# Design review of an antibody Fv against a Bilophila cupin

The starting design was an antibody Fv set against the Cupin 2 domain-containing protein from Bilophila, mainly on its loops.

Target sequence: MNGKRNILFVDKDAYPSLEEPELFDTLAAGAGSIRVERIVSNGQVTPEGEWYDQDLDEWVVVLEGEARLHYMDGEEVGLKKGDSLFLPKRRKHRVVYTSSPCIWLAIHADLLTPQSVVADAI

Starting design: VH: EVQLVESGAEVKKPGASVKVSCKASGYLFDNDLIHWVRQAPGQRLEWMGWIMMGRFYIKYSQKFQDRVTITRDTSASTAYMELSSLRSEDTAIYYCARSPGPSTDEDGRWKSLAMDYWGQGTLVTVSS VL: QSALTQPASVSGSPGQSITISCTGTSSDIGKYNYVSWFQQHPGKAPKLMLYDVSKRPSGVSSRFSGSKSGNTASLTISGLQAEDEADYYCSSSPRGKPMVFGGGTKLTVL

Co-folded model of the target and the binder:
Amino acid sequence: MNGKRNILFVDKDAYPSLEEPELFDTLAAGAGSIRVERIVSNGQVTPEGEWYDQDLDEWVVVLEGEARLHYMDGEEVGLKKGDSLFLPKRRKHRVVYTSSPCIWLAIHADLLTPQSVVADAI
Amino acid sequence: EVQLVESGAEVKKPGASVKVSCKASGYLFDNDLIHWVRQAPGQRLEWMGWIMMGRFYIKYSQKFQDRVTITRDTSASTAYMELSSLRSEDTAIYYCARSPGPSTDEDGRWKSLAMDYWGQGTLVTVSS
Amino acid sequence: QSALTQPASVSGSPGQSITISCTGTSSDIGKYNYVSWFQQHPGKAPKLMLYDVSKRPSGVSSRFSGSKSGNTASLTISGLQAEDEADYYCSSSPRGKPMVFGGGTKLTVL
């Protein structure tokens, strides 16, 4: 997995009945100081030749619109409404496309990557 | 890493009750489940129920629901299972086991309640 | 039936592959991926080897694999080793239903 997850999507067979517990999905976890921001793009991209190289991990979700990112290692990720992405600290990336508009919610902190495997201990 | 440590072995007479504790060391999420599963000598594993450690959900096996009470003390990271009206057939090893709570995977699909950490087991012997 | 059916025993020689079956109903096994597999050595608590039919927890060897066909799930152990000798249990945790276990399979490594 490339760290992408659509947070709005729940398979139709996964919704609980009233007699069942709610579903509780950990999307991100971490410790220390946290910064939460809303980013509003209207077609802006990372300038050619520039790369983000962040000291903190980032978890981001697209709330409206769509975007694409390139990692310096050549991996590419497209994001649409509801898609979240974990961006590890110090992993160089750039935004190569944003829609008009594209609205993001981002969390910057020292994060643990959520995993779908059973052995998700702290 | 999570470790589950259960209380010591118990010897009980028919008609009595037993209360087994299960203390977690390490971090549990508030939606993690502690299951209780027993195993009589030479028999298969038998699920008794679960409790969600930081929320207000409990599920009991239909077989045991009239005799078992599962509780927890969240400040002590400890779950308890009390079985009443004991009979000789209740002689077994009683395990606690952790699983993630009801949740979905990255494709929005239900994740099974996979028990990844187990206590060492508590032998309960019921004899007259 | 509220239980899963496993063979009582299987055996194999070191280096071989063996398969342990676990048969239930459409609602236990066939329709959804609720199956887990546990290894239990004498005097020890069960250890989770596979979940969701075929997923391995961290630290479990890739020699352990799982699959299903129809109402039967299978645990396959390749490159059989002496330490694989144990009891193996399947389980199913169907949505909204009690968890059920199979009767267990004793694996002997000859």

Numbering is sequential along each chain. Heavy-chain CDR-H1 and CDR-H2 gathered around target Pro21 and Phe24, while CDR-H3 hydrogen-bonded to target Arg5, Asp11, Phe24 and Asp25. Light-chain Arg95 formed a salt bridge with target Glu20. All structures and outcomes came from computation, not from experiment.

## Variant 1

Heavy-chain Arg55Gln + Glu106Phe with light-chain Tyr32Arg was predicted to bind better and became the template, the design on which further mutations were made.

Heavy-chain Glu106 had touched target Met1 and Arg5; phenylalanine also reached Gly3, Lys4 and Val118, plausibly because its ring offered more nonpolar surface. Light-chain Arg32 turned a faint contact with target Asp13 into a salt bridge, and heavy-chain Gln55 stayed against target Phe24. The pose shifted too, and no single mutation could be credited.

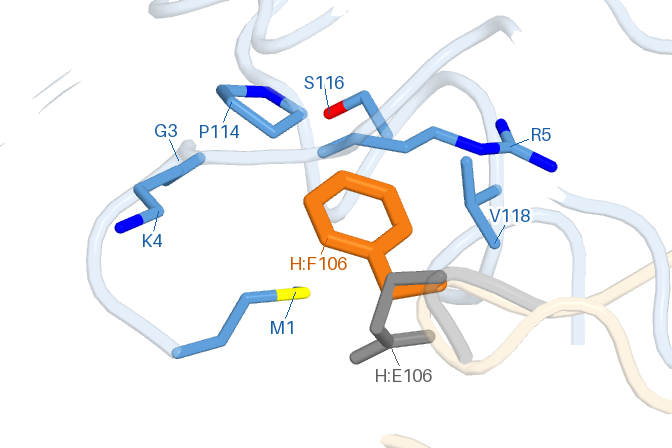
Heavy-chain Glu106Phe, with the old side chain gray, the new one orange, and target residues including Met1, Lys4, Arg5 and Val118 blue. In every panel, a dashed line is a polar contact in that particular model; the description keeps to bonds found in a majority of the models.

## Variant 2

With heavy-chain Asp30Thr + Pro100Leu + Asp116Phe and light-chain Arg95Lys, computed binding went up, and these mutations were carried forward.

Heavy-chain Leu100 gained contact with target Asp120, and position 116 moved from target Ile122 to Asp120 and Ala121. Heavy-chain Lys111 and light-chain Tyr51 also bonded to target Asp120, perhaps helped by the removal of a nearby negative charge. Light-chain Lys95 kept the salt bridge to target Glu20, while heavy-chain position 30 remained off the interface.

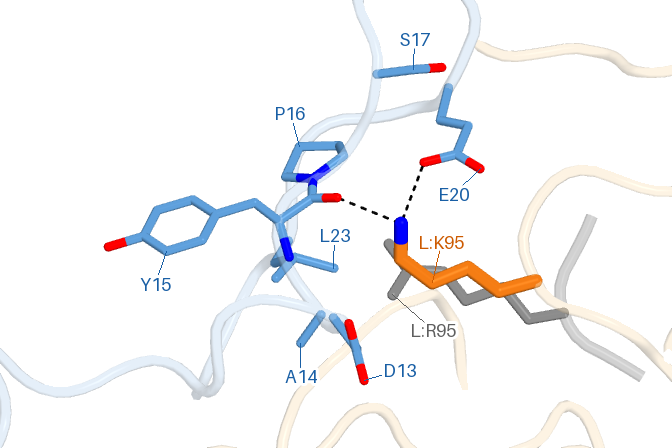
Light-chain Arg95Lys beside target Asp13, Ala14, Tyr15 and Glu20.

## Variant 3

Heavy-chain Ser103Met + Thr104Ile + Asp107Asn + Arg109Ser was predicted to bind far worse, so the template stood.

No reliable pose emerged. In the template, heavy-chain Thr104 hydrogen-bonded to target Arg5 and Asp25 through both backbone and side chain. Isoleucine lacks the hydroxyl, a possible cause, though heavy-chain Arg109 had also rested against target Asp11.

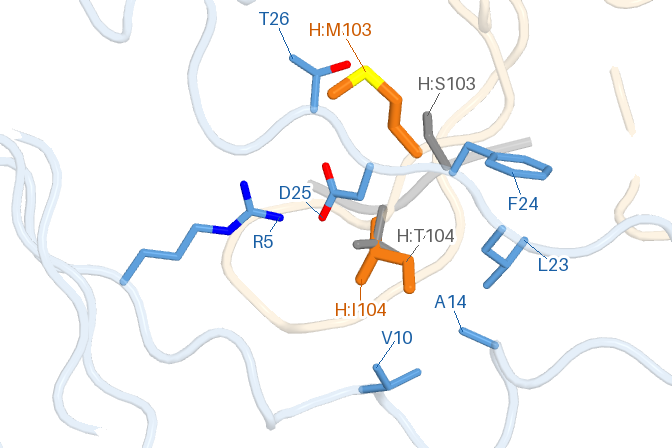
Heavy-chain Thr104Ile + Ser103Met near target Arg5, Leu23, Phe24 and Asp25.

## Variant 4

Heavy-chain Ile58Thr + Trp110Arg + Leu113Val with light-chain Met99Leu was predicted to stabilize the complex and became the template.

Heavy-chain Trp110 had simply leaned on target Ala14. Arginine added a hydrogen bond to that residue's backbone, contact with target Leu23 and a salt bridge to target Glu20. A long, positive side chain plausibly suited this acidic spot. The other mutated positions made no lasting target contact, although indirect effects remained possible.

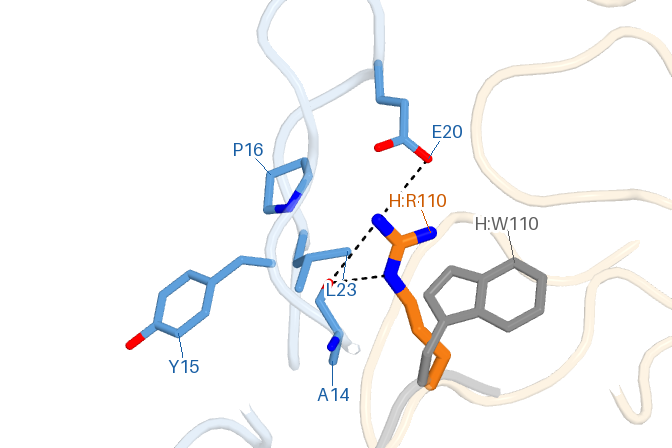
Heavy-chain Trp110Arg beside target Ala14, Glu20 and Leu23.

## Variant 5

Heavy-chain Tyr57Asn + Arg98Trp + Phe106Gln + Asp107Met sent computed binding down and was not kept.

Heavy-chain Tyr57 had covered target Pro21, Glu22 and Phe24, whereas asparagine only grazed Pro21. Heavy-chain Gln106 gained target Met1 but lost Lys4 and Val118, and position 98 traded target Ile122 for Ala119. Losing the aromatic rings probably thinned the packing.

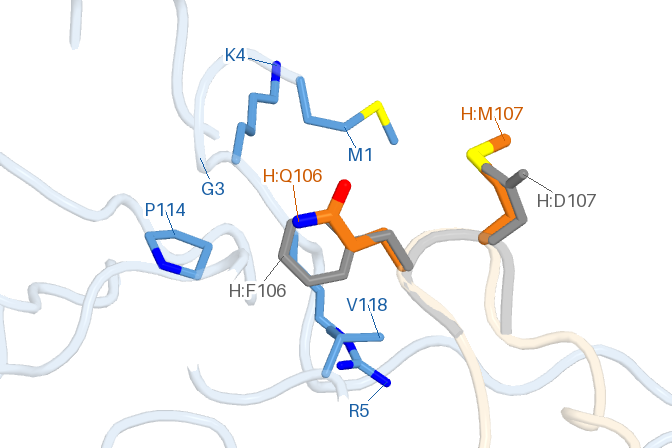
Heavy-chain Phe106Gln + Asp107Met near target Met1, Lys4, Arg5 and Val118.

## Variant 6

Heavy-chain Trp50Val + Arg110Tyr with light-chain Tyr51Gly was predicted to destabilize the complex and was set aside.

Heavy-chain Tyr110 still lay against target Ala14 and Leu23 but, being uncharged, lost the salt bridge to Glu20. Heavy-chain Val50 no longer reached target Pro21, and light-chain Gly51 had no side chain to bond with target Asp120.

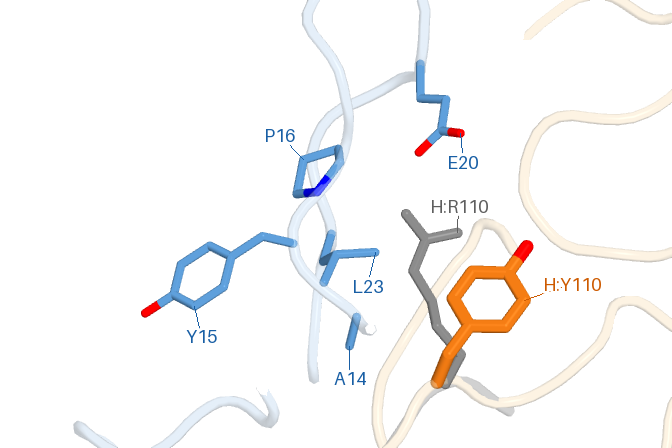
Heavy-chain Arg110Tyr beside target Ala14, Glu20 and Leu23.

## Variant 7

After heavy-chain Thr104Asn + Phe106Gly + Phe116His and light-chain Tyr51Glu, computed binding went down sharply, leaving the template in place.

The binder could not be placed with confidence. The mutations altered residues that had held target Arg5, Asp25 and Asp120, and light-chain Glu51 may have repelled target Asp120.

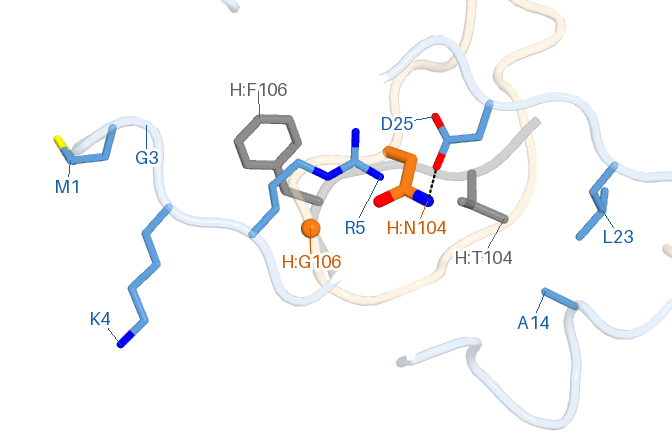
Heavy-chain Phe106Gly + Thr104Asn near target Lys4, Arg5 and Asp25.

## Variant 8

Heavy-chain Trp50Thr + Met52Pro + Phe116Glu with light-chain Gly96Leu was predicted to bind far worse and was dropped.

The pose moved, and every mutated position lost its hold on the target. Heavy-chain Trp50 and Met52 had supplied nonpolar bulk around target Pro21, and heavy-chain Glu116 probably made a poor neighbor for the like-charged target Asp120.

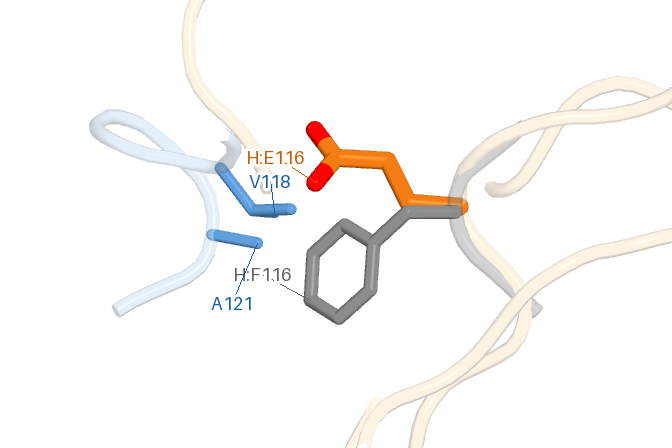
Heavy-chain Phe116Glu with target Val118 and Ala121, the old binder overlaid on the new pose.

## Variant 9

Heavy-chain Asp32Phe + Phe106Tyr with light-chain Lys95Arg left computed binding about the same, and the template was retained.

Heavy-chain Tyr106 kept phenylalanine's contacts and added target Met1 and Gly3, while light-chain Arg95 preserved the salt bridge to target Glu20. Both conservative exchanges appeared tolerated, though gains may have offset losses such as that between heavy-chain position 32 and target Ile122.

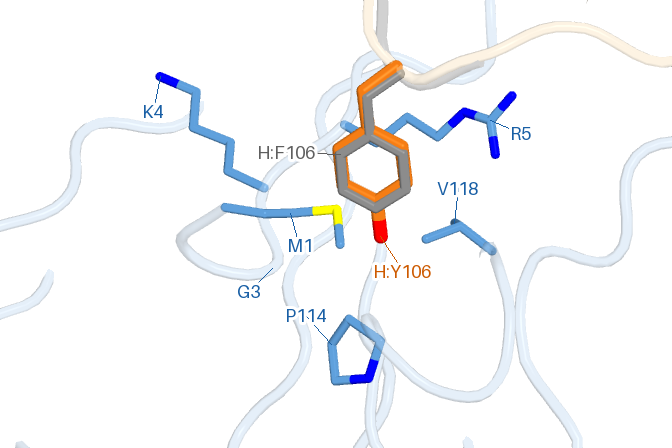
Heavy-chain Phe106Tyr beside target Met1, Gly3, Lys4, Arg5 and Val118.

## Variant 10

The variant carrying heavy-chain Tyr57Leu + Ser103Arg and light-chain Tyr51Phe was predicted to bind worse and was not adopted.

Heavy-chain Leu57 retained target Pro21 but gave up Phe24 and the hydrogen bond to Glu22. Light-chain Phe51 still touched target Asp120 but could not hydrogen-bond to it, and heavy-chain Arg103 only brushed the target. The tyrosine hydroxyls may therefore have mattered alongside the rings.

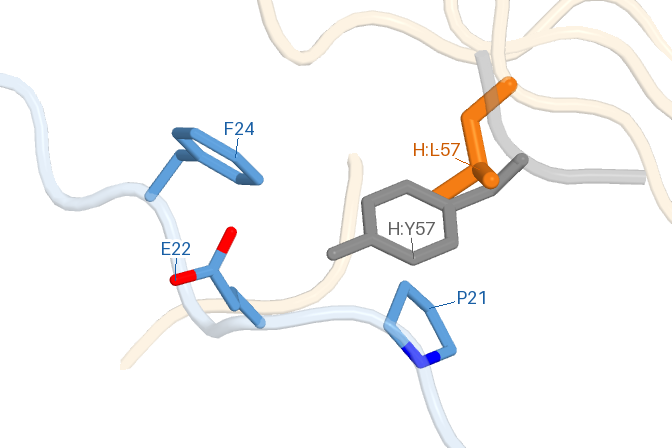
Heavy-chain Tyr57Leu beside target Pro21, Glu22 and Phe24.

## Variant 11

Heavy-chain Pro102Met + Thr104Asn + Asp105Ser with light-chain Tyr51Val was predicted to destabilize the complex severely and was discarded.

With no trustworthy pose, the cause could only be inferred. These heavy-chain positions had made backbone hydrogen bonds to target Phe24, Asp25 and Arg5, and the new side chains may have disturbed the loop shape those bonds required.

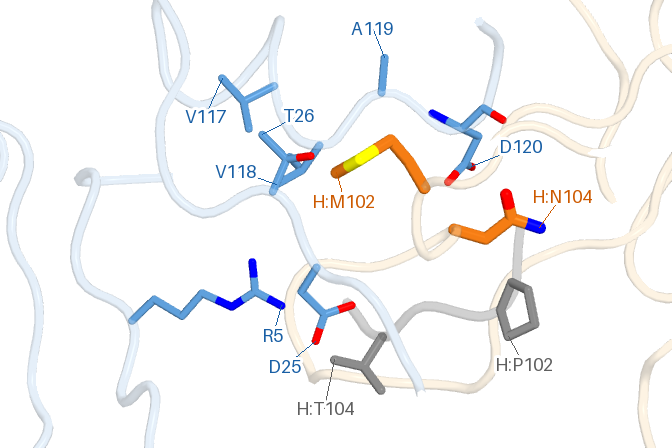
Heavy-chain Thr104Asn + Pro102Met, overlaid on the template's pose, with target Arg5, Asp25 and Asp120.

## Variant 12

With heavy-chain Arg98Asp + Asp105Gln + Asp107Ile + Gly108Asn, computed binding went far down, and the template was unchanged.

The pose was again uncertain. Heavy-chain Gly108 had bonded backbone to backbone with target Asp11, perhaps in a turn that favored glycine. Heavy-chain Asp98 also reversed a charge beside target Ile122.

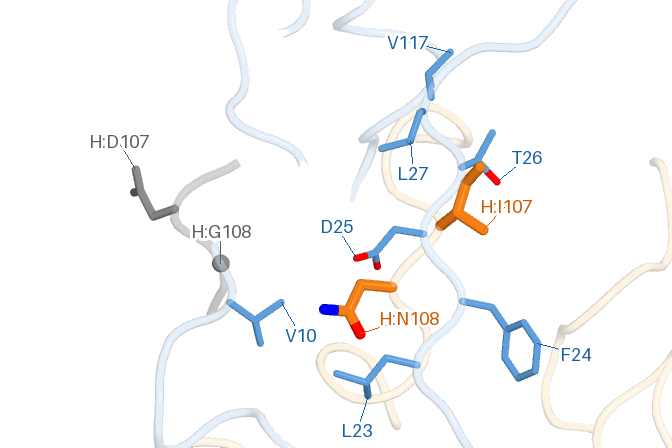
Heavy-chain Gly108Asn + Asp107Ile, overlaid on the template's pose, with target Val10, Leu23, Phe24 and Asp25.

## Variant 13

Heavy-chain Asp32Tyr + Ser99Leu with light-chain Lys95Asn was predicted to bind much worse and was not carried forward.

Short, neutral light-chain Asn95 lost the salt bridge to target Glu20 and the hydrogen bond to the target Tyr15 backbone. Heavy-chain Tyr32 bonded to target Asp120, but heavy-chain Phe116 lost target Asp120 and Ala121. Heavy-chain Leu99 made no steady contact, leaving its role unexplained.

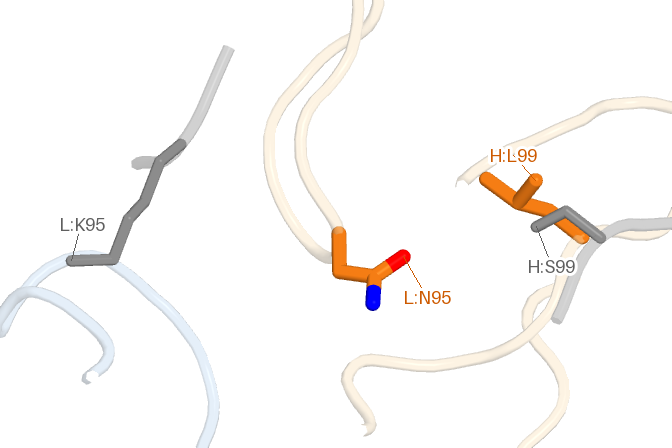
Light-chain Lys95Asn and heavy-chain Ser99Leu, with the old binder overlaid on the new pose and no target residue near enough to draw.

## Variant 14

For heavy-chain Pro102Ala + Phe106Asp + Tyr117Phe with light-chain Lys95His, computed binding went down, so the template stayed.

Heavy-chain Asp106 formed a salt bridge with target Arg5 but lost the packing against Lys4 and Val118. Light-chain His95 scarcely reached target Glu20, and heavy-chain Phe117 lacked the hydroxyl that had bonded to the target Ile122 backbone. Heavy-chain Ala102 preserved the backbone bond to target Phe24.

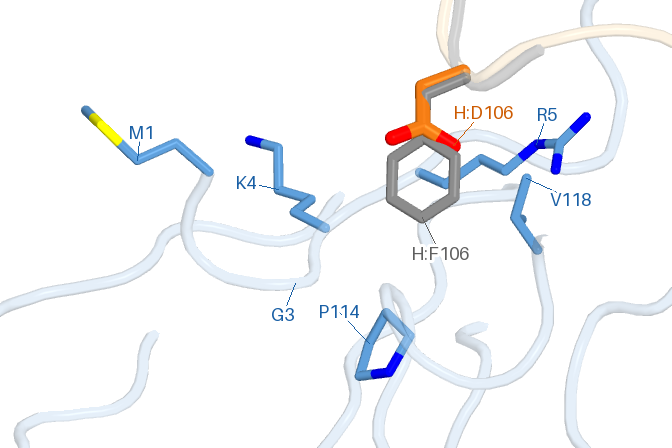
Heavy-chain Phe106Asp beside target Lys4, Arg5 and Val118.

## The final design

Variant 4 was the best overall and was predicted to bind far better than the start, with moderate confidence in its modelled interface. It carried heavy-chain Asp30Thr + Arg55Gln + Ile58Thr + Pro100Leu + Glu106Phe + Trp110Arg + Leu113Val + Asp116Phe and light-chain Tyr32Arg + Arg95Lys + Met99Leu.

Final design: VH: EVQLVESGAEVKKPGASVKVSCKASGYLFTNDLIHWVRQAPGQRLEWMGWIMMGQFYTKYSQKFQDRVTITRDTSASTAYMELSSLRSEDTAIYYCARSLGPSTDFDGRRKSVAMFYWGQGTLVTVSS VL: QSALTQPASVSGSPGQSITISCTGTSSDIGKRNYVSWFQQHPGKAPKLMLYDVSKRPSGVSSRFSGSKSGNTASLTISGLQAEDEADYYCSSSPKGKPLVFGGGTKLTVL

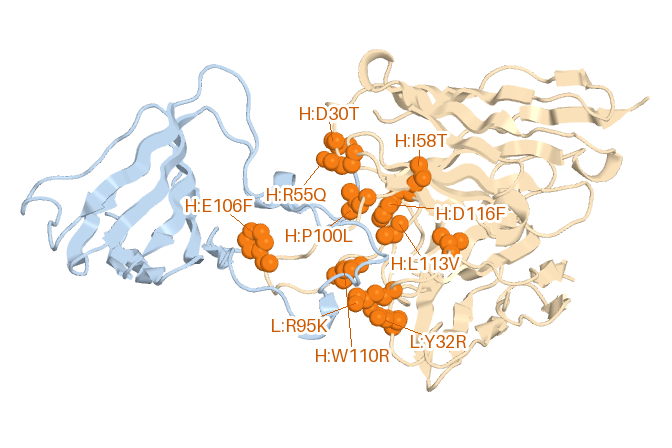
The whole final complex, with the target pale blue, the binder pale orange, and side chains that differ from the start as orange spheres.

## What this target wants from a binder

Because mutations always came in groups, the preferences at single positions are inferences. The predictions favored positive side chains around target Glu20: arginine at heavy-chain 110 and lysine or arginine at light-chain 95. They favored an aromatic ring, phenylalanine or tyrosine, at heavy-chain 106 against target Lys4, Arg5 and Val118.

Target Pro21 through Phe24 was best covered by bulky heavy-chain Trp50, Met52 and Tyr57. Around target Asp120, the favored arrangement combined nonpolar heavy-chain Leu100 and Phe116 with the charge of heavy-chain Lys111 and the hydroxyl of light-chain Tyr51.

The predictions argued against shrinking the contacting aromatics, removing positive charge near target Glu20, or placing acidic residues at heavy-chain 106 or 116 or light-chain 51. Above all, they favored preserving the hydrogen-bonded stretch of CDR-H3: every variant that replaced heavy-chain Thr104 or Gly108 lacked a reliable pose and was predicted to bind far worse.